A nanobody against the helical face of EsV-1-67

The surface that this nanobody covered on EsV-1-67 was mostly helical, with a short loop alongside. It offered a patch of alanine, isoleucine, methionine and phenylalanine, together with arginines on one helix and acidic residues in and just beyond the loop.

Target sequence: MDRMNQRSAMAYWKLSTIVVVFVGVTSYLSVRAHESSKLPREHILKYSELLREAARASIQSTQDQHPVQSFIDSSKAMCAVNIVSEFLTPHQVKHIMNVDIGEMKEFISKQHDDATSALVQARA

Starting nanobody: QVQLQESGGGLVQAGGSLRLSCAASGRGFSYFVFGWFRQAPGKEREFVAAISSKDGRTKYVDSVKGRFTISRDNSKNTVYLEMNSLKPEDTAVYYCGAELFPADLYLNPLMIDYWGQGTQVTVSS

Computed backbone of the complex, before any changes:
Amino acid sequence: MDRMNQRSAMAYWKLSTIVVVFVGVTSYLSVRAHESSKLPREHILKYSELLREAARASIQSTQDQHPVQSFIDSSKAMCAVNIVSEFLTPHQVKHIMNVDIGEMKEFISKQHDDATSALVQARA
Amino acid sequence: QVQLQESGGGLVQAGGSLRLSCAASGRGFSYFVFGWFRQAPGKEREFVAAISSKDGRTKYVDSVKGRFTISRDNSKNTVYLEMNSLKPEDTAVYYCGAELFPADLYLNPLMIDYWGQGTQVTVSS
């Protein structure tokens, strides 16, 4: 459980619990999607729209003047990409939508980290 | 917000040349992969060419290979399409599009985040 001090162990425990719940939910939904056979065209359009929204939000976060707004926009982008990742594998996203979701996640994580750091600096 | 503005379209005789420009405004020009698309009357919008923001690699549809050249000028935030040896079948409205995270340079119109307004290219026989 604890790899560092007790406070870090509490944070990792909470994060681990959240991850386990997400993995369980995504596994269940993945099995259900498999049983449904092919992904309907309507769902593909909805996932592509969600990824486009994530991309736009991630760029907007680089242009925001206030750290709070940058954090909100990068968080929106991160949530959208994580939702798509719960239903589609990176291979599926590449094949169906021609999107490198790994590169997208890296960019969004960088913007989110930068916004978080800017928020900490502003409080100081 | 990225905004795209095409220019350079017009009427030209078969065998002639045109240069299209796509001026991009807004921050983040270096993050986008830019592509050119075209739509002839009664047809779907088709991919023409794209250029990578990372290494300048290019991709062309087979029908324009050897005749069209895509390039970008990062100092001017502009993407160009040099069209040579134009044919009547090249007649279309040409659109500039931008996509952030394509896996392949053969860009998917569904994933284009920003479109220009289009510029008409007409090639007379």

Nothing here was measured: the structures and binding effects were computed predictions, best read as plausible guesses. Residues are numbered sequentially along each chain, without an antibody scheme. All substitutions were in the nanobody, each mutant being built on the best design so far, called the template.

1. F101Q, D104N and M111I altered CDR3. F101 had nestled among target A55, E103, M104 and F107, the D104 backbone had hydrogen-bonded to target N98, and M111 had touched target S48 and R52. The prediction marked the set as strongly affinity-reducing. No reliable pose emerged. Putting polar glutamine into a largely hydrophobic site was one plausible cause.

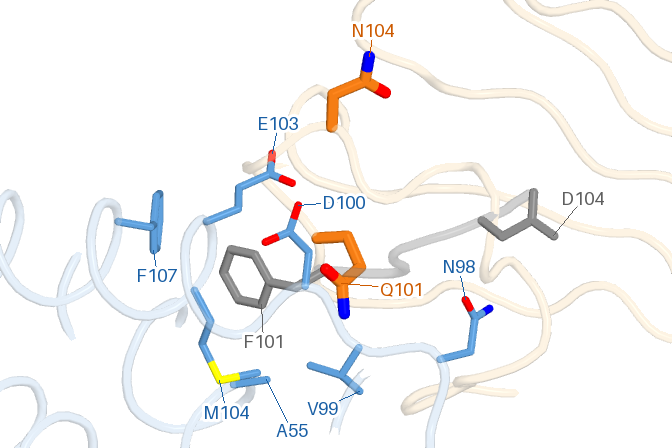
F101Q and D104N overlaid on the template's pose near target A55, N98, M104 and F107, with old side chains gray, new ones orange and target residues blue. Here and below, any dashes link polar atoms that lie close in one sampled model; a bond that most other predictions lack is treated as absent in the text.

2. Y106F and Y114R replaced two CDR3 tyrosines, the first bonded through its backbone to target N98, the second resting against target R56. In silico, affinity fell far below the template's. The binder could not be placed with confidence, though an arginine beside target R56 may have been repelled.

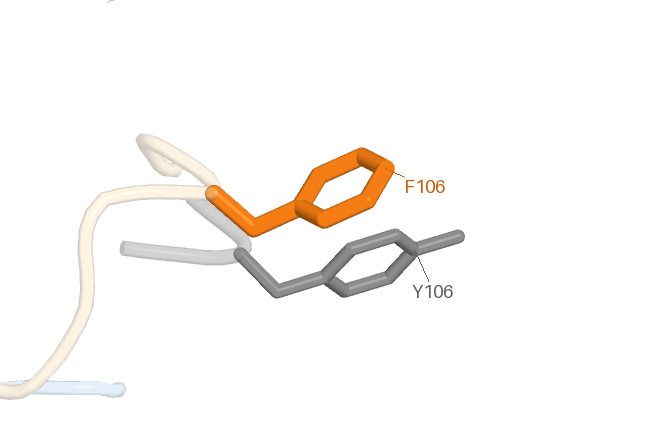
Y106F, with no target residue near enough to draw.

3. K54T, D104W and Y106N changed the CDR2 lysine that paired with target E103 and two residues whose backbones held target N98. The mutant went down as a large predicted regression. Its pose was uncertain. Threonine could not have kept the salt bridge, but that cost was inseparable from the CDR3 changes.

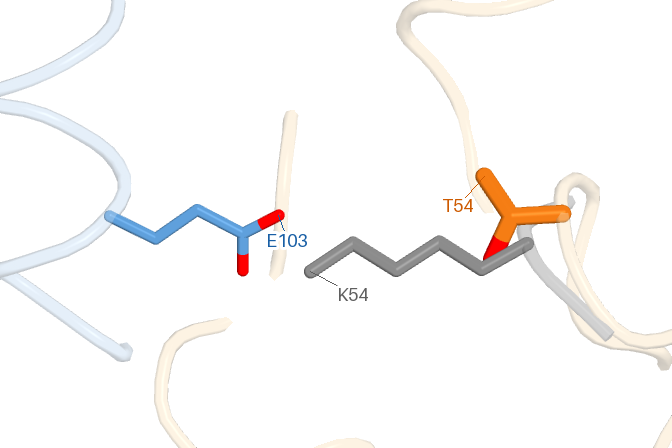
K54T overlaid on the template's pose beside target E103.

4. L100G and F101L shrank neighbouring CDR3 side chains: L100 had covered target A55 and I59, and F101 the adjoining site around M104 and F107. The pair was notable for severely impairing predicted binding. No dependable complex formed in the model, perhaps because hydrophobic bulk was lost and glycine loosened the loop.

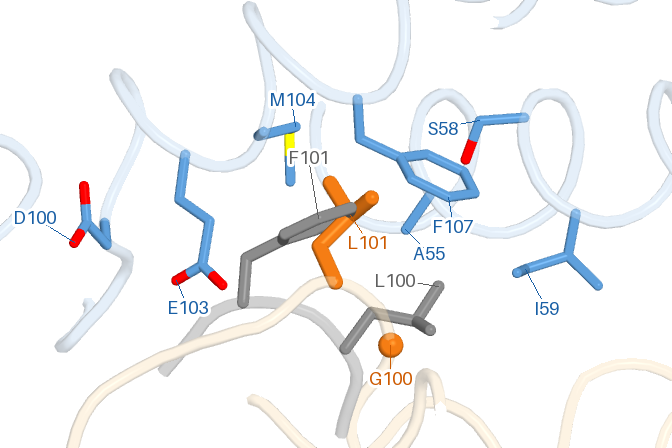
L100G and F101L overlaid on the template's pose near target A55, I59, M104 and F107.

5. L100K, F101S and L107I changed the same pair over the target's hydrophobic patch, plus a leucine that grazed target N98. Within the binding region, these substitutions were predicted to disfavor binding heavily. New contacts could not be assigned, but a charge and a small hydroxyl seemed poor partners for nonpolar surface.

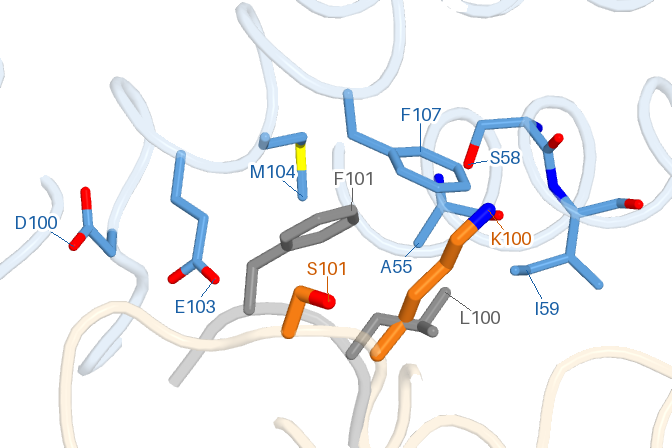
F101S and L100K overlaid on the template's pose near target A55, I59, M104 and F107.

6. R27Y, F101R and D104S spanned CDR1 and CDR3. R27 had hydrogen-bonded to target T62 and Q63, F101 had lain against target M104 and F107, and D104 had held target N98. The computed verdict was strongly affinity-reducing. There was no trustworthy pose, though burying arginine in the phenylalanine's place would probably have been costly.

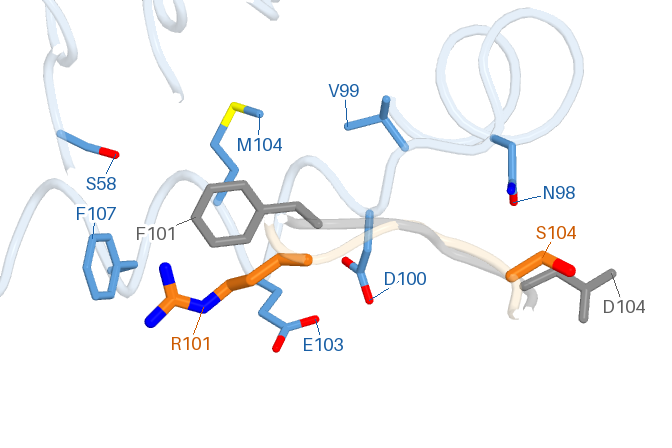
F101R and D104S overlaid on the template's pose near target N98, E103, M104 and F107.

7. R27L and Y31P both lay in CDR1, where R27 had engaged target T62 and Q63, and Y31 had covered target I59 and F107. Modelled affinity declined sharply relative to the template. L27 found no lasting partner and P31 kept only F107, while binder G26 gained a backbone bond to Q63 and binder Y114 reached I59. Those gains apparently did not offset the losses, and proline may also have distorted the loop.

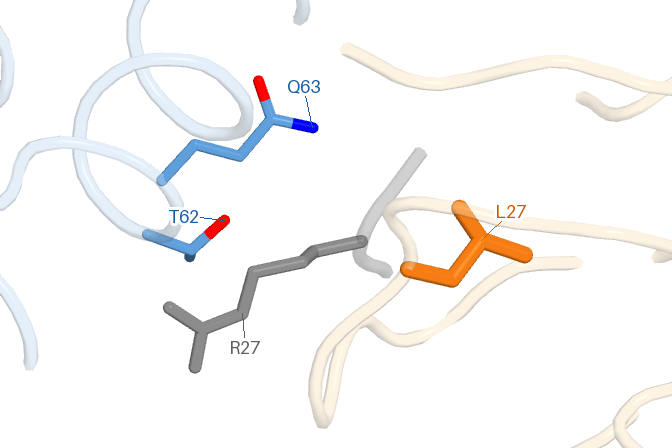
R27L beside target T62 and Q63.

8. F32H and Y106F changed a CDR1 ring lying on target I59 and a CDR3 residue whose backbone bonded to target N98. The result was a major predicted step back from the template, without a credible pose. Histidine may have suited I59 poorly, or the Y106 hydroxyl may have mattered in a way the contacts did not reveal.

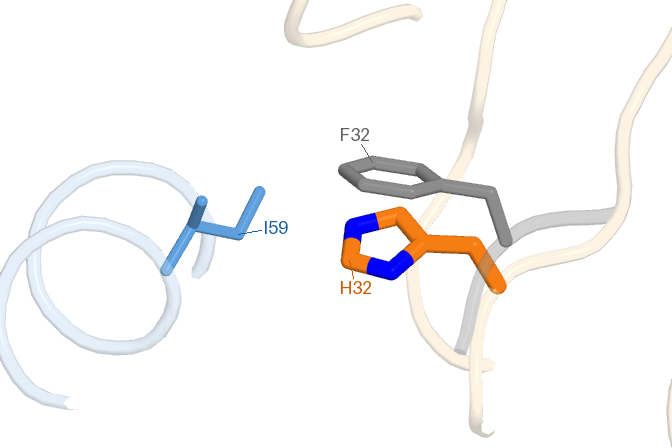
F32H beside target I59.

9. S53A and D113N replaced a CDR2 serine with no persistent target contact and a CDR3 aspartate that skimmed target R52, A55 and R56. This mutant deserved attention because it improved predicted binding, and it became the template. Neither position gained contacts, and binder M111 lost its packing against R52, so the contacts did not explain the gain.

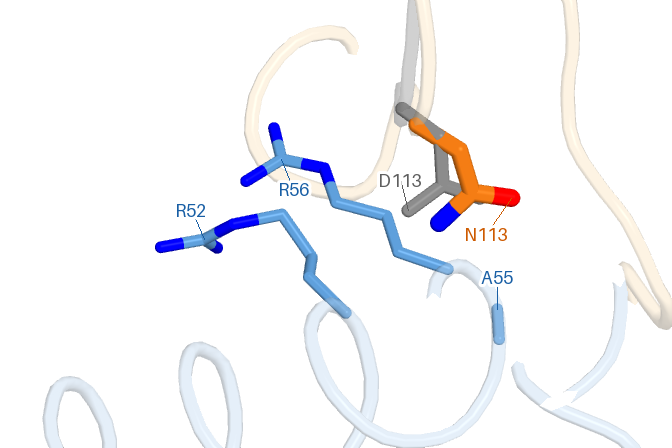
D113N near target R52, A55 and R56.

10. F32Y and L100H altered two residues lying on target I59, with L100 also touching A55. At this part of the interface, the pair disfavored binding in the prediction. Y32 kept I59, whereas H100 touched I59 and F107 but left A55. Other contacts shifted too, with binder Y114 leaving target R56. Histidine probably fitted the patch less well than leucine, although it was not tested alone.

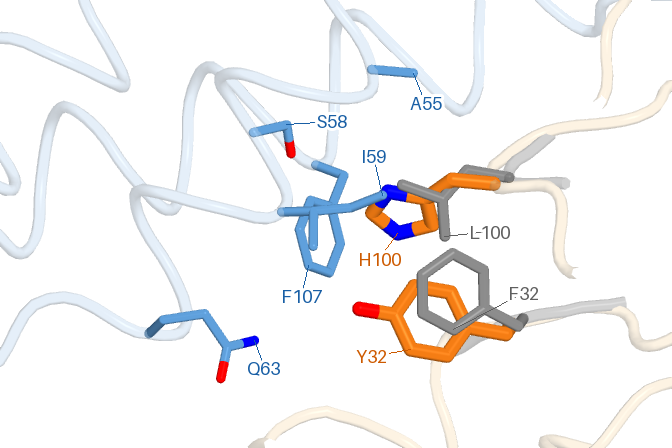
L100H and F32Y near target A55, I59 and F107.

11. N108R, L110M and Y114R came next. N108 had brushed target I96, M97 and N98, the L110 backbone had bonded to target R52, and Y114 had leaned on target R56. The calculation classed the combination as strongly affinity-reducing. R108 lay against N98 and M110 kept its bond while adding M97, but R114 had no stable partner. Extra positive charge near the target's arginines was a possible cause.

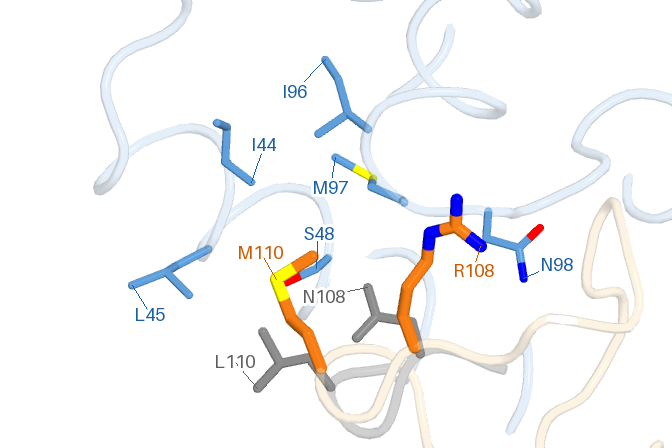
L110M and N108R near target S48, I96, M97 and N98.

12. R27Y, P102Q and D104Q replaced the arginine bonded to target T62 and Q63, a proline lightly touching target N98 and D100, and the aspartate whose backbone held N98. Computed affinity dropped far below the template's. The pose was unresolved. Losing the proline might have unsettled the CDR3 stretch that followed the target loop.

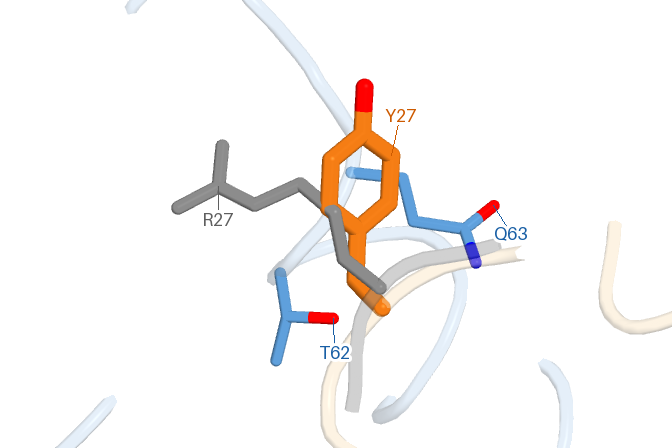
R27Y overlaid on the template's pose beside target T62 and Q63.

13. P102S and M111N changed that same proline at the target loop and a methionine now lying against target S48, M97 and V99. This registered as a large regression in predicted binding. No convincing placement was found. Asparagine was probably too short and polar to stand in for methionine, and serine may have added flexibility.

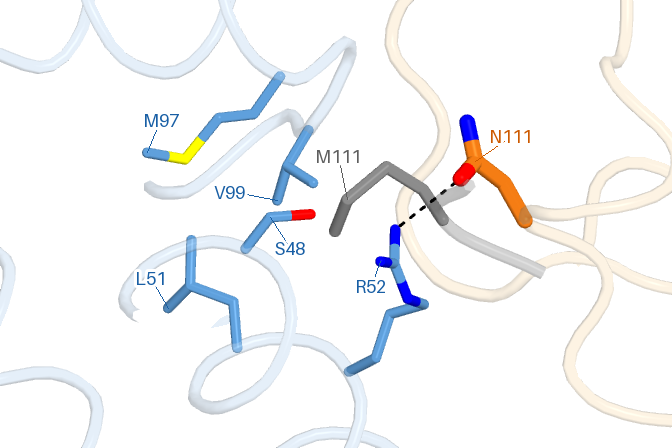
M111N among target S48, L51, R52, M97 and V99.

14. P102I and L110F enlarged the proline that skimmed target N98 and D100 and the leucine whose backbone bonded to target R52. The pair was of interest for impairing modelled binding. I102 only grazed N98, F110 lost the R52 bond, and binder A103 and Y106 gave up contacts with N98. Despite some gains elsewhere, CDR3 seemed to sit less well along the target loop.

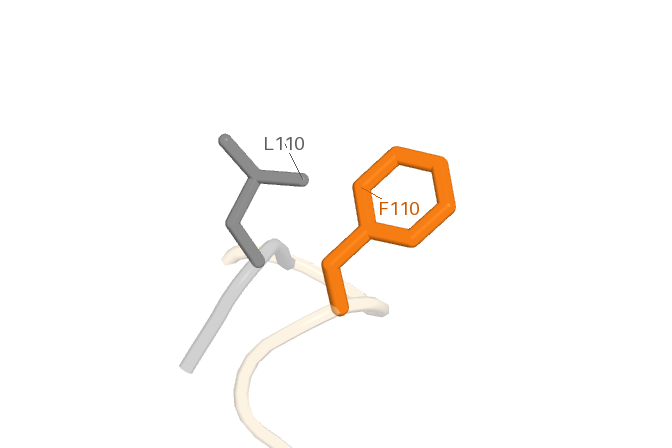
L110F, with no target residue near enough to draw.

15. D55G, E99V and N108I involved one residue without a regular target contact, D55, and two that only brushed the region around target N98. Together they had an essentially neutral influence on predicted binding, and the template was kept. I108 settled against target M97 and N98, G55 and V99 of the binder made no lasting contacts, and binder M111 lost target V99. Gains and losses may have cancelled.

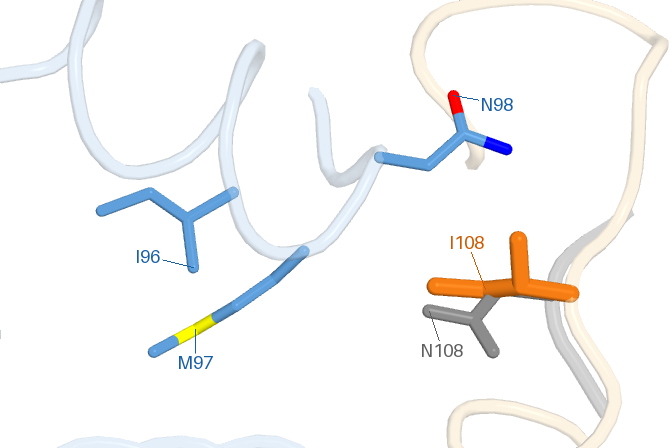
N108I near target I96, M97 and N98.

16. N113L and Y114M changed the end of CDR3, where N113 had lightly touched target R52, A55 and R56, and Y114 had rested on R56. The prediction labelled the pair affinity-enhancing, and it became the template. L113 packed against R52 and A55 and made a backbone hydrogen bond to R56, while M114 had no steady partner. Binder M111 also reached target L51. Leucine plausibly suited the alanine and the aliphatic stem of R52, although the two substitutions were not separated.

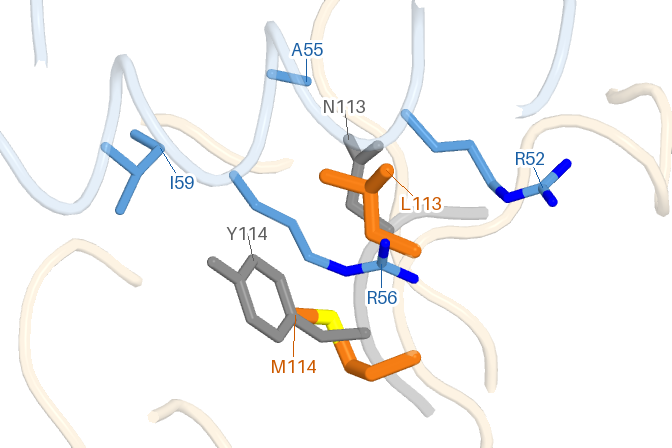
N113L and Y114M near target R52, A55, R56 and I59.

17. F32Y, D104T and M114Y altered the ring on target I59, the residue whose backbone held target N98, and the unengaged methionine. In silico, affinity improved over the template, and all three were kept. T104 retained the backbone bond and added a side-chain bond to N98, while Y114 regained target R56. Y32 only grazed I59, and binder A103 lost a bond to N98. The threonine, the restored tyrosine or both could have supplied the gain.

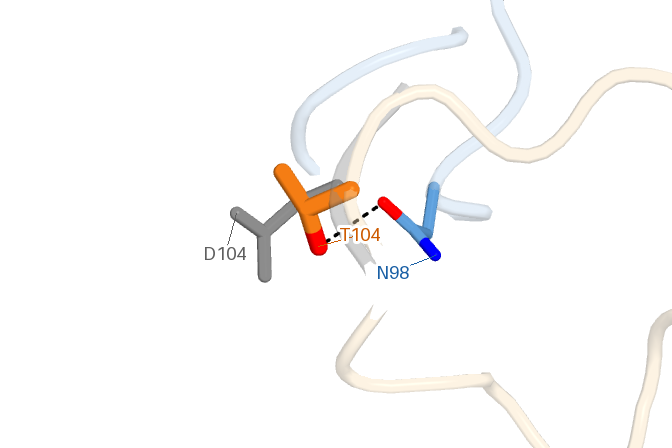
D104T beside target N98.

Mutant 17 was the best design overall, predicted to bind far better than the start. It carried F32Y, S53A, D104T and D113L, with Y114 restored.

Final nanobody: QVQLQESGGGLVQAGGSLRLSCAASGRGFSYYVFGWFRQAPGKEREFVAAISAKDGRTKYVDSVKGRFTISRDNSKNTVYLEMNSLKPEDTAVYYCGAELFPATLYLNPLMILYWGQGTQVTVSS

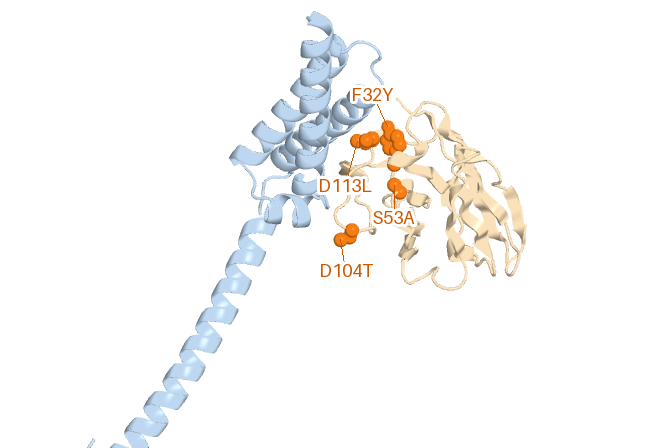
The final complex, with the target pale blue, the binder pale orange and side chains that differ from the start as orange spheres.

For this target, the predictions favored hydrophobic cover over A55, I59, M104 and F107, supplied by aromatic Y31 and F101 and aliphatic L100 of the binder. Binder M111 and L113 extended that cover toward target L51, R52 and M97, with Y114 against R56. They also favored a CDR3 backbone that hydrogen-bonded to target N98 and D100 through binder positions 101, 103, 104 and 106, with proline kept at 102 and threonine at 104. At the edges, binder R27 met target Q63, and binder K54 paired with target E103.

The predictions disfavored mutants that put smaller, polar or charged residues at binder positions 100 and 101, replaced R27, P102, Y106 or M111, or placed arginine at 114. Because those substitutions always came with others, each remained a caution inferred from combinations.